Interviewer: The target is a Sel1 repeat family protein from Oscillibacter sp.: MPPGSAIWDSCMSGEGVEQSWEEAVRWYRAAAEQGMPRAQCNLAWCYEYGKGVEQNWKRAVHWYRQAADQEDPRGMFCMGICCKYGRGVEQNWEEAVHWYRRAVDAGSAAAMCNLGVCYERAKAGSGTPRRQPGGTDRRRSGRTRPPSATWDICMRPERV

The starting design is a 91-residue minibinder: SEEELEKLREELREILETTVIEFKAGNDEFGNFMLKKAKGMFNNKKVEELIDELMKIFKKAGEVTKEEIDEAVDKVMEVYKKAREEEEEAQ

Computed backbone of the complex, before any changes:
């Protein structure tokens, strides 16, 4: 089924009906094997939750990683989640931080918020949250993180 | 177990918060994918319907507080726990 058809668009959005999940997986796999990151993320989701295929976390991580290696922010964020909670890989906060940093570079608004949480959780595991460096240097032109509307939203404790 | 439920709650909170943040930032494709992930966590139609309704509310709201996200998470977890208990009692 070529891209741009009504069936393709429905499969890529994830709106399939029961019988279409097996068909959706067939199309996701074909596109994922051709390197399409959206299809790689959708195929990973199918393995994660057993949609049209038998549930399998390791296969889900494989396809999320393929998308993430192409700098797809959805794949990167999901790899961060998998590492953070130990889904299909060993739980590893430091690896989750690496994936979330990459997702920030790819434009994920929420990865900025989660990066702060990961730093706090890593420090809480050792006793105290760690702040970003920069408290003692004169950073008139070298800010650690420039402000943005997305950043301001994430760093406000009473707002999402 | 209690540990498993708490880990699930923490994951749900992160995913729902991510969903709201990405929609508010205009990243609709990312937000839709995260919503799909939140719904997939529970394999329960009542929970999925609740998540859909909560997201409709959050999309219409101008601002969503962290407290409102926590309340939504609490509601989802409450429905999920009841569904699990009902299945166990039916056995």
């Amino acid at each position: 089924m070529p891209p741009g058809s009504a069936i393709w668009d429905s499969c890529m959005s994830g709106e399939g009906v029961e019988q279409s999940w097996e068909e959706a997986v067939r199309w996701y796999r074909a596109a994922a094997e051709q390197g399409m990151p959206r299809a790689q993320c959708n195929l990973a989701w199918c393995y994660e939750y057993g949609k049209g295929v038998e549930q399998n976390w390791k296969r889900a991580v494989h396809w999320y990683r393929q998308a993430a290696d192409q700098e797809d922010p959805r794949g990167m964020f999901c790899m961060g989640i998998c590492c953070k909670y130990g889904r299909g890989v060993e739980q590893n906060w430091e690896e989750a931080v690496h994936w979330y940093r990459r997702a920030v570079d790819a434009g994920s608004a929420a990865a900025m918020c989660n990066l702060g949480v990961c730093y706090e959780r890593a420090k809480a595991g050792s006793g105290t949250p760690r702040r970003q460096p920069g408290g003692t240097d004169r950073r008139r032109s070298g800010r650690t993180r420039p402000p943005s509307a997305t950043w301001d939203i994430c760093m406000r404790p009473e707002r999402v | 177990s209690e540990e498993e439920l708490e880990k699930l709650r923490e994951e749900l909170r992160e995913i729902l918060e991510t969903t709201v943040i990405e929609f508010k930032a205009g990243n609709d494709e990312f937000g839709n994918f995260m919503l799909k992930k939140a719904k997939g966590m529970f394999n329960n139609k009542k929970v999925e319907e609740l998540i859909d309704e909560l997201m409709k509310i959050f999309k219409k709201a101008g601002e969503v507080t962290k407290e409102e996200i926590d309340e939504a998470v609490d509601k989802v977890m409450e429905v999920y726990k009841k569904a699990r208990e009902e299945e166990e009692e039916a056995q």

Where do they meet?

Designer: Binder helix 1 lies along target F77, I81, K84, Y85 and the S108 to A110 stretch. Helix 2 covers target W45, Y49 and F77, with charged partners at R38, E48 and R74. Every structure here is modeled, and every binding outcome is a prediction, not a measurement.

Interviewer: What happens to binding in the F30W/K36Y variant?

Designer: It likely goes down. Binder W30 loses target F77, while Y36 trades target N42 and W45 for W8 and M12. Binder E29 also loses its salt bridge to target R74. Either larger ring may fit poorly.

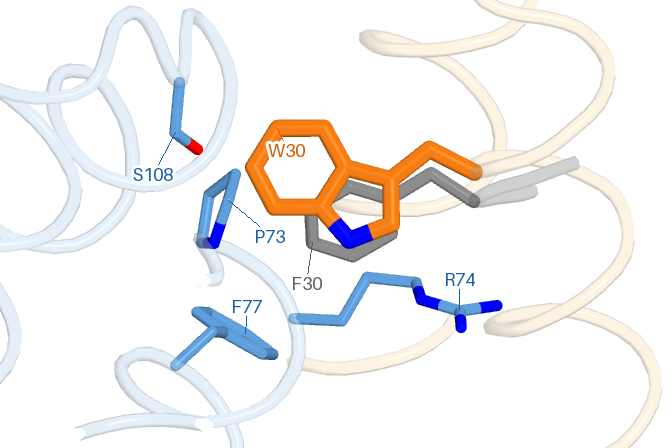
F30W beside target P73, R74, F77 and S108, with the old side chain gray, the new orange and target residues blue. The close-ups each come from a single predicted structure, whose polar contacts are dashed; only those that persist from model to model count as bonds in the text.

Interviewer: What is the expected outcome of K36M/M55V?

Designer: Probably improved binding, making this the incumbent. Binder M36 gives up lysine's hydrogen bond to target N42, but keeps W45 and adds W8 and M12. A flexible, nonpolar chain plausibly suits that greasy patch. Binder V55 has no lasting target contact, though its contribution cannot be separated.

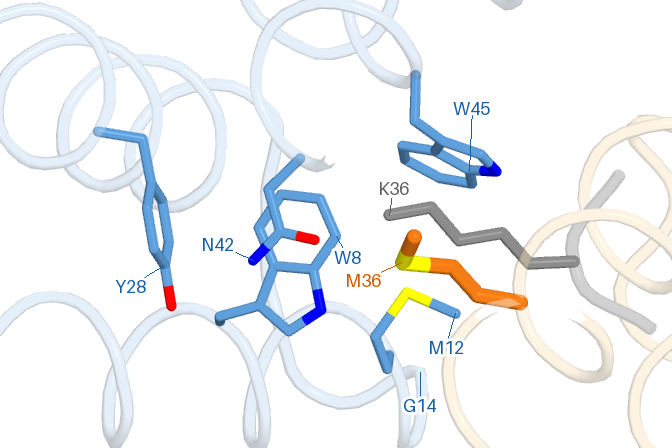
K36M with target W8, M12, N42 and W45.

Interviewer: Does K7I/E10S outperform the incumbent?

Designer: No, they are predicted to perform alike, so the incumbent stays. Binder K7 has no stable contact here and E10 only grazes target Y85. Neither replacement engages the target.

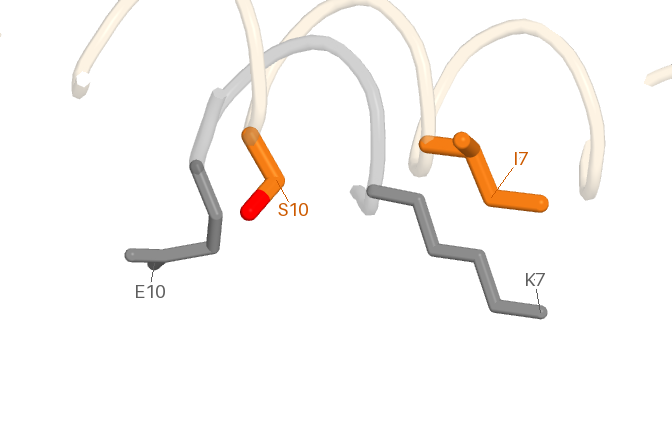
K7I/E10S, with no target residue near enough to draw.

Interviewer: Would E22R/K45E be a step backward?

Designer: Yes, predicted binding worsens. Binder E22 hydrogen-bonds to target S108 and the backbone of A109 and A110. Arginine cannot accept such bonds and merely brushes target G107 and A111. The pose moves and neighboring packing is lost, while binder position 45 loses a faint touch on target G14.

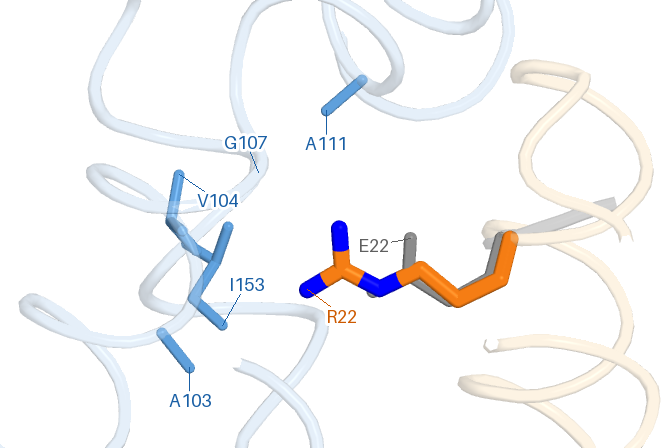
E22R near target G107 and A111, with the old binder overlaid on the new pose.

Interviewer: Does F33Q/E63L bring about stronger binding?

Designer: No, predicted binding weakens sharply, and no reliable pose emerges. Binder F33 sits among target C41, W45, Y64, R74 and C78, whereas E63 has no lasting contact. I infer that polar glutamine cannot substitute for the ring in that pocket.

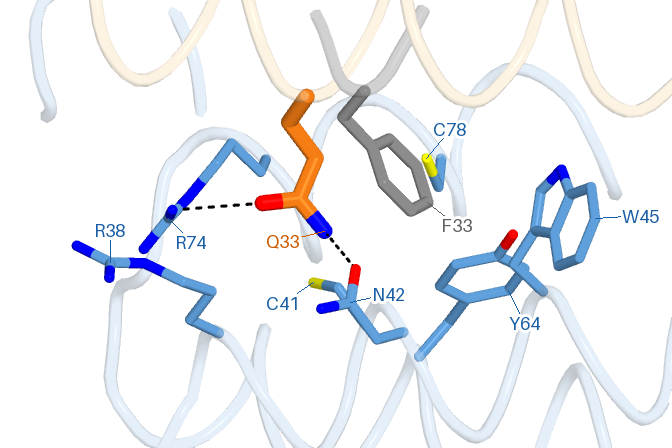
F33Q with target C41, W45, Y64, R74 and C78.

Interviewer: What happens with E22L/K66D?

Designer: Binding likely stays put, and neither replacement is kept. Binder L22 packs against target A110 without glutamate's hydrogen bonds. In a shifted pose, binder D66 meets target R145, and helix 1 gains target N114 and R121, perhaps offsetting the loss.

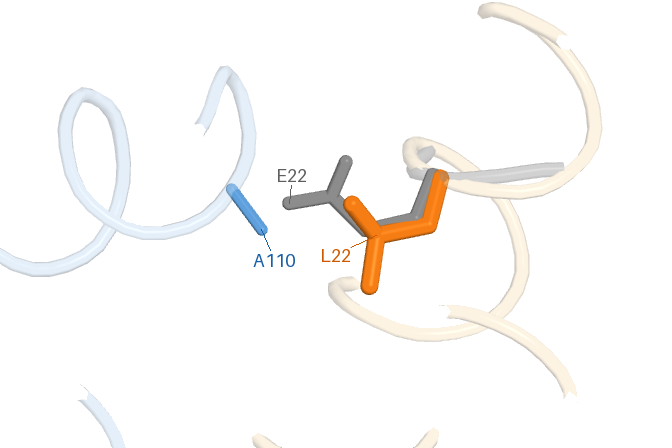
E22L by target A110, with the old binder overlaid on the new pose.

Interviewer: What do you expect from E17Q/E22R?

Designer: Probably unchanged binding, so the incumbent holds. Binder R22 retains only packing against target A110. However, the pose shifts, and binder Q17, V64, K66 and I69 all reach target W151. That may explain why arginine fares better in this design than alongside K45E.

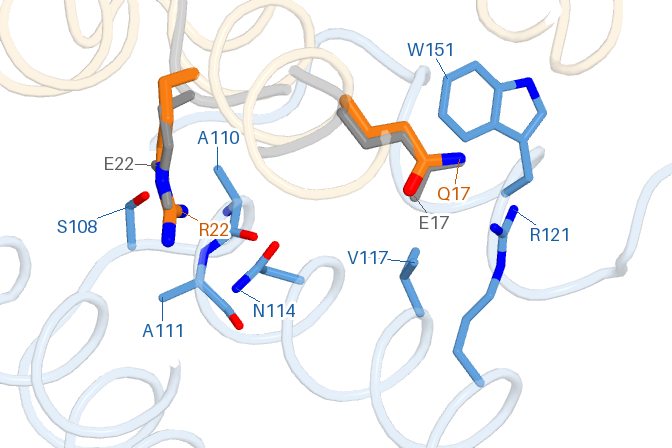
E22R/E17Q with target S108, A110, N114 and W151.

Interviewer: Does K24F/M36N outperform the incumbent?

Designer: No, it is predicted to underperform. Binder N36 keeps target M12 and the backbone bond to W45, but stops packing against W8 and W45, probably being too short and polar. Binder F24 loses lysine's slight contact with target T150, and the pose moves.

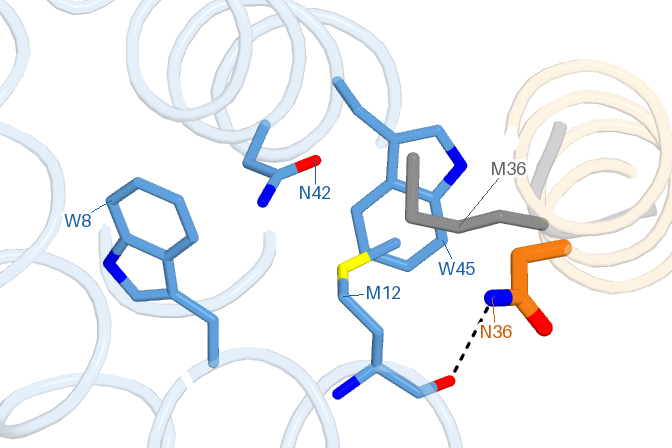
M36N with target W8, M12, N42 and W45.

Interviewer: Would T18A/K66E be a step backward?

Designer: No, a predicted step forward, and it becomes the incumbent. Binder A18 keeps target F77 but releases A110, while E66 comes lightly against target P146, P147 and W151. A smaller residue 18 might let the binder settle into its shifted pose, but these contacts do not clearly explain the gain.

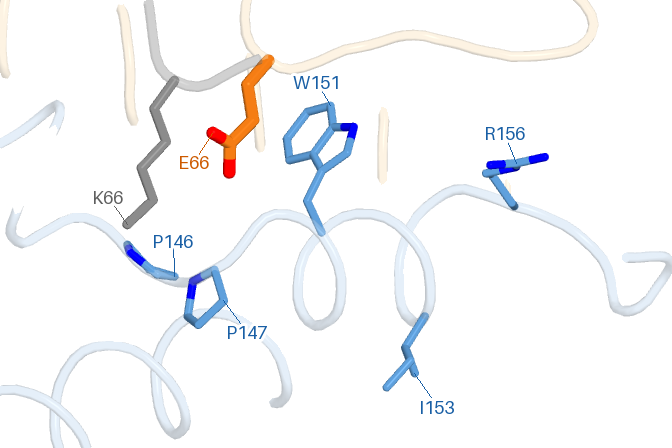
K66E with target P146, P147 and W151.

Interviewer: Does A18Q/N27D bring about stronger binding?

Designer: No, modeled binding weakens greatly. Binder Q18 keeps target F77 and adds A110 and a hydrogen bond to N114. But binder D27 loses asparagine's bond to the target G107 backbone, perhaps because aspartate cannot donate one. Crowding at 18 could also contribute, so extra contacts are no guarantee.

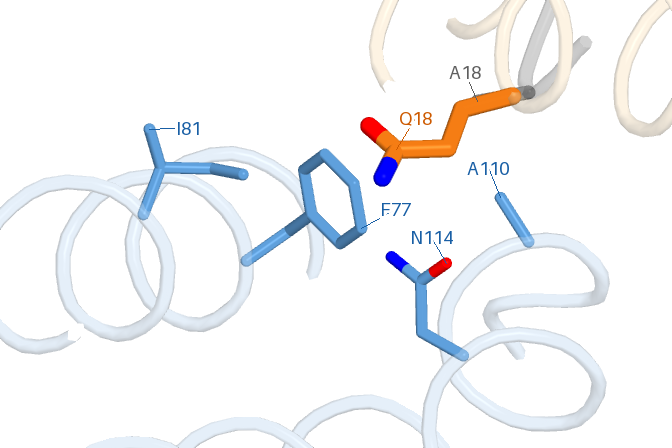
A18Q with target F77, I81, A110 and N114.

Interviewer: What happens with E22N/M36I?

Designer: Binding likely goes down a long way. Binder I36 keeps methionine's partners, which points suspicion toward N22. This shorter, neutral residue loses glutamate's hydrogen bonds and hardly reaches target A110. The pose shifts, and binder N27 lets go of target G107.

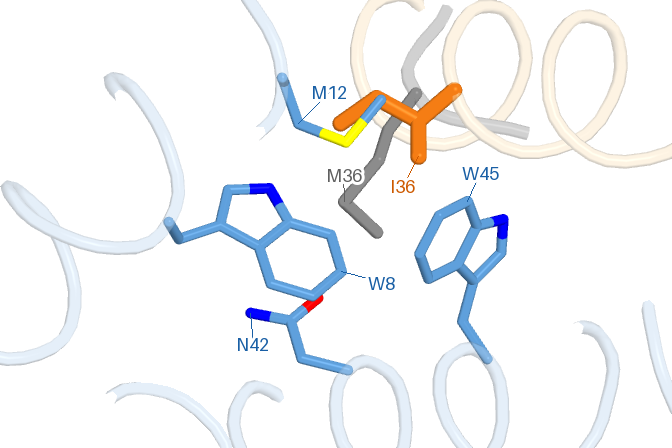
M36I with target W8, M12, N42 and W45.

Interviewer: What is the expected outcome of R13K/E22D?

Designer: Probably diminished binding. Neither residue at binder position 13 holds a target contact. Binder D22 keeps the backbone bonds to target A109 and A110, but loses the S108 bond and the packing. With the charge preserved, length seems to matter.

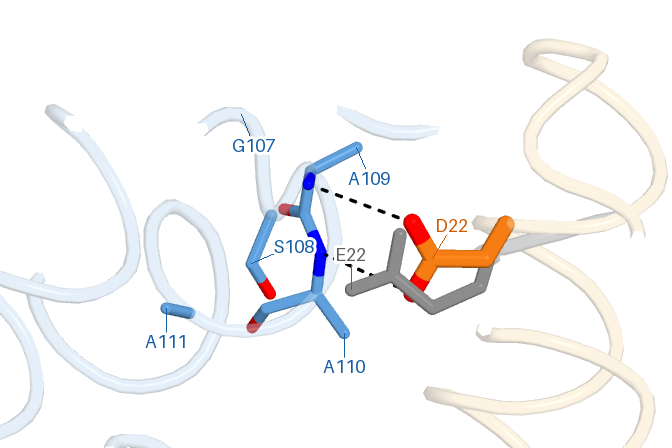
E22D with target S108, A109 and A110.

Interviewer: Does E22M/E66R outperform the incumbent?

Designer: No, it likely underperforms. Binder M22 packs against target A110 with no hydrogen bonds, and binder N27 loses target G107. Binder R66 gains target W151 packing and a bond to the P146 backbone, but brings positive charge near target R145. Either replacement could be costly.

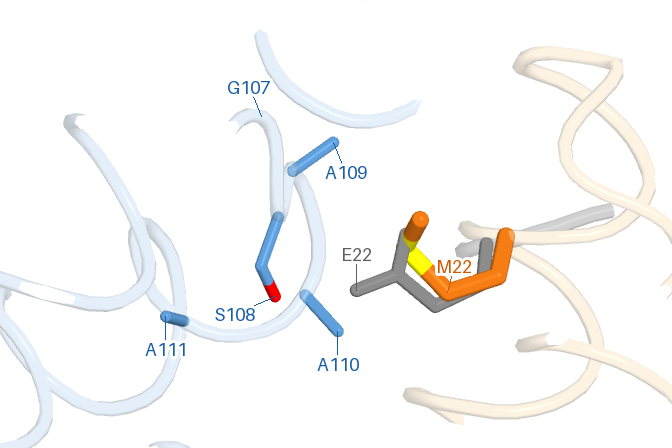
E22M with target S108, A109 and A110.

Interviewer: Would R13D/M34F be a step backward?

Designer: Yes, modeled binding worsens. Binder D13 only skims target R145. Binder F34 touches target F77 as methionine does, but binder F30 loses that contact, suggesting the new ring crowds its neighbor.

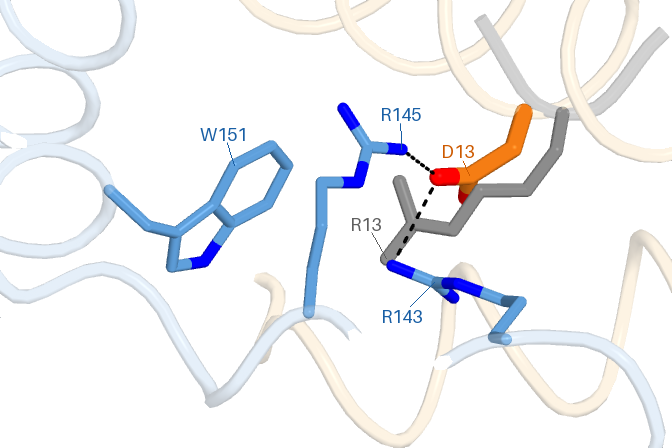
R13D with target R143, R145 and W151.

Interviewer: Does N27K/E29P bring about stronger binding?

Designer: No, predicted binding weakens. Binder K27 preserves the bond to target G107, but P29 forfeits the salt bridge to target R74 and may disturb helix 2. The pose shifts, and new contacts from binder K7 and E10 to target Y85 apparently do not compensate.

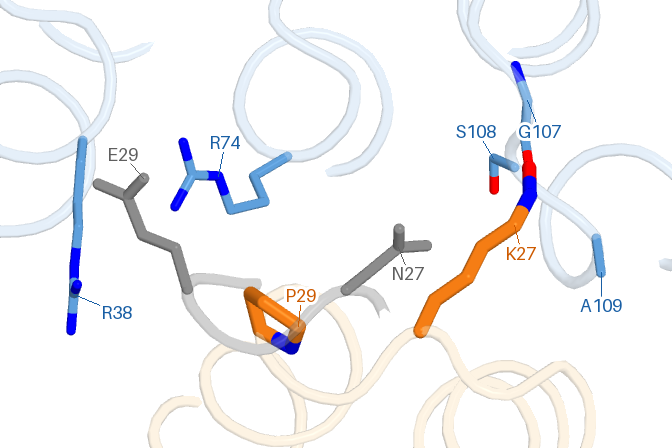
N27K/E29P with target R38, R74 and G107.

Interviewer: What happens with E14D/K82A?

Designer: Binding likely goes up, giving a new incumbent. Binder D14 keeps the salt bridge to target K84 and the bond to Y85, while shedding I81 and N114. Binder E10 gains a backbone bond to target Y85, perhaps because the shorter acid lets helix 1 approach. Position 82 stays clear of the target, and neither replacement can take sole credit.

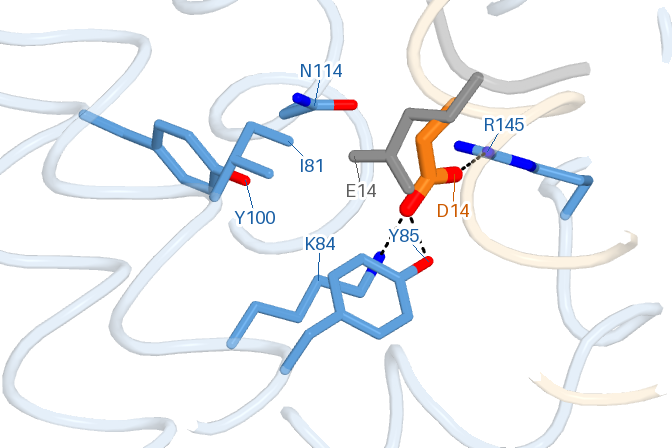
E14D with target I81, K84, Y85 and N114.

Interviewer: Which design is best overall?

Designer: That one, carrying E14D/T18A/K36M/M55V/K66E/K82A. It has a confidently modeled interface and is predicted to bind far better than the start: SEEELEKLREELRDILEATVIEFKAGNDEFGNFMLMKAKGMFNNKKVEELIDELVKIFKKAGEVTEEEIDEAVDKVMEVYKAAREEEEEAQ

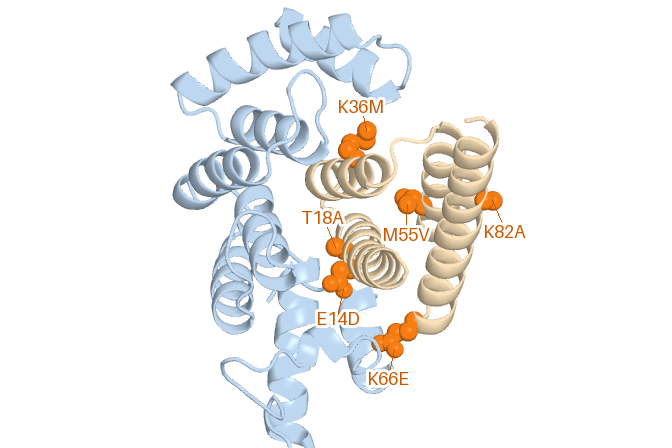
The final complex, target pale blue and binder pale orange, with side chains that differ from the start as orange spheres.

Interviewer: What does this target want from a binder?

Designer: Since the replacements come in pairs, individual preferences are inferences. The predictions favor a nonpolar center on helix 2: binder F33 in the pocket by target W45 and Y64, F30 and M34 against target F77, and M36 by target M12 and W45.

Around it, they favor glutamate at binder 22 for the target S108 to A110 stretch, a hydrogen-bond donor at 27 for target G107, and acids at 14 and 29 for target K84 and R74. Small A18, and E66 beside target W151, do well together.

They disfavor bulkier rings at binder 30, 34 or 36, neutral polar residues at 33 or 36, and proline at 29. No design replacing E22 is predicted to improve, and those that break even gain contacts elsewhere.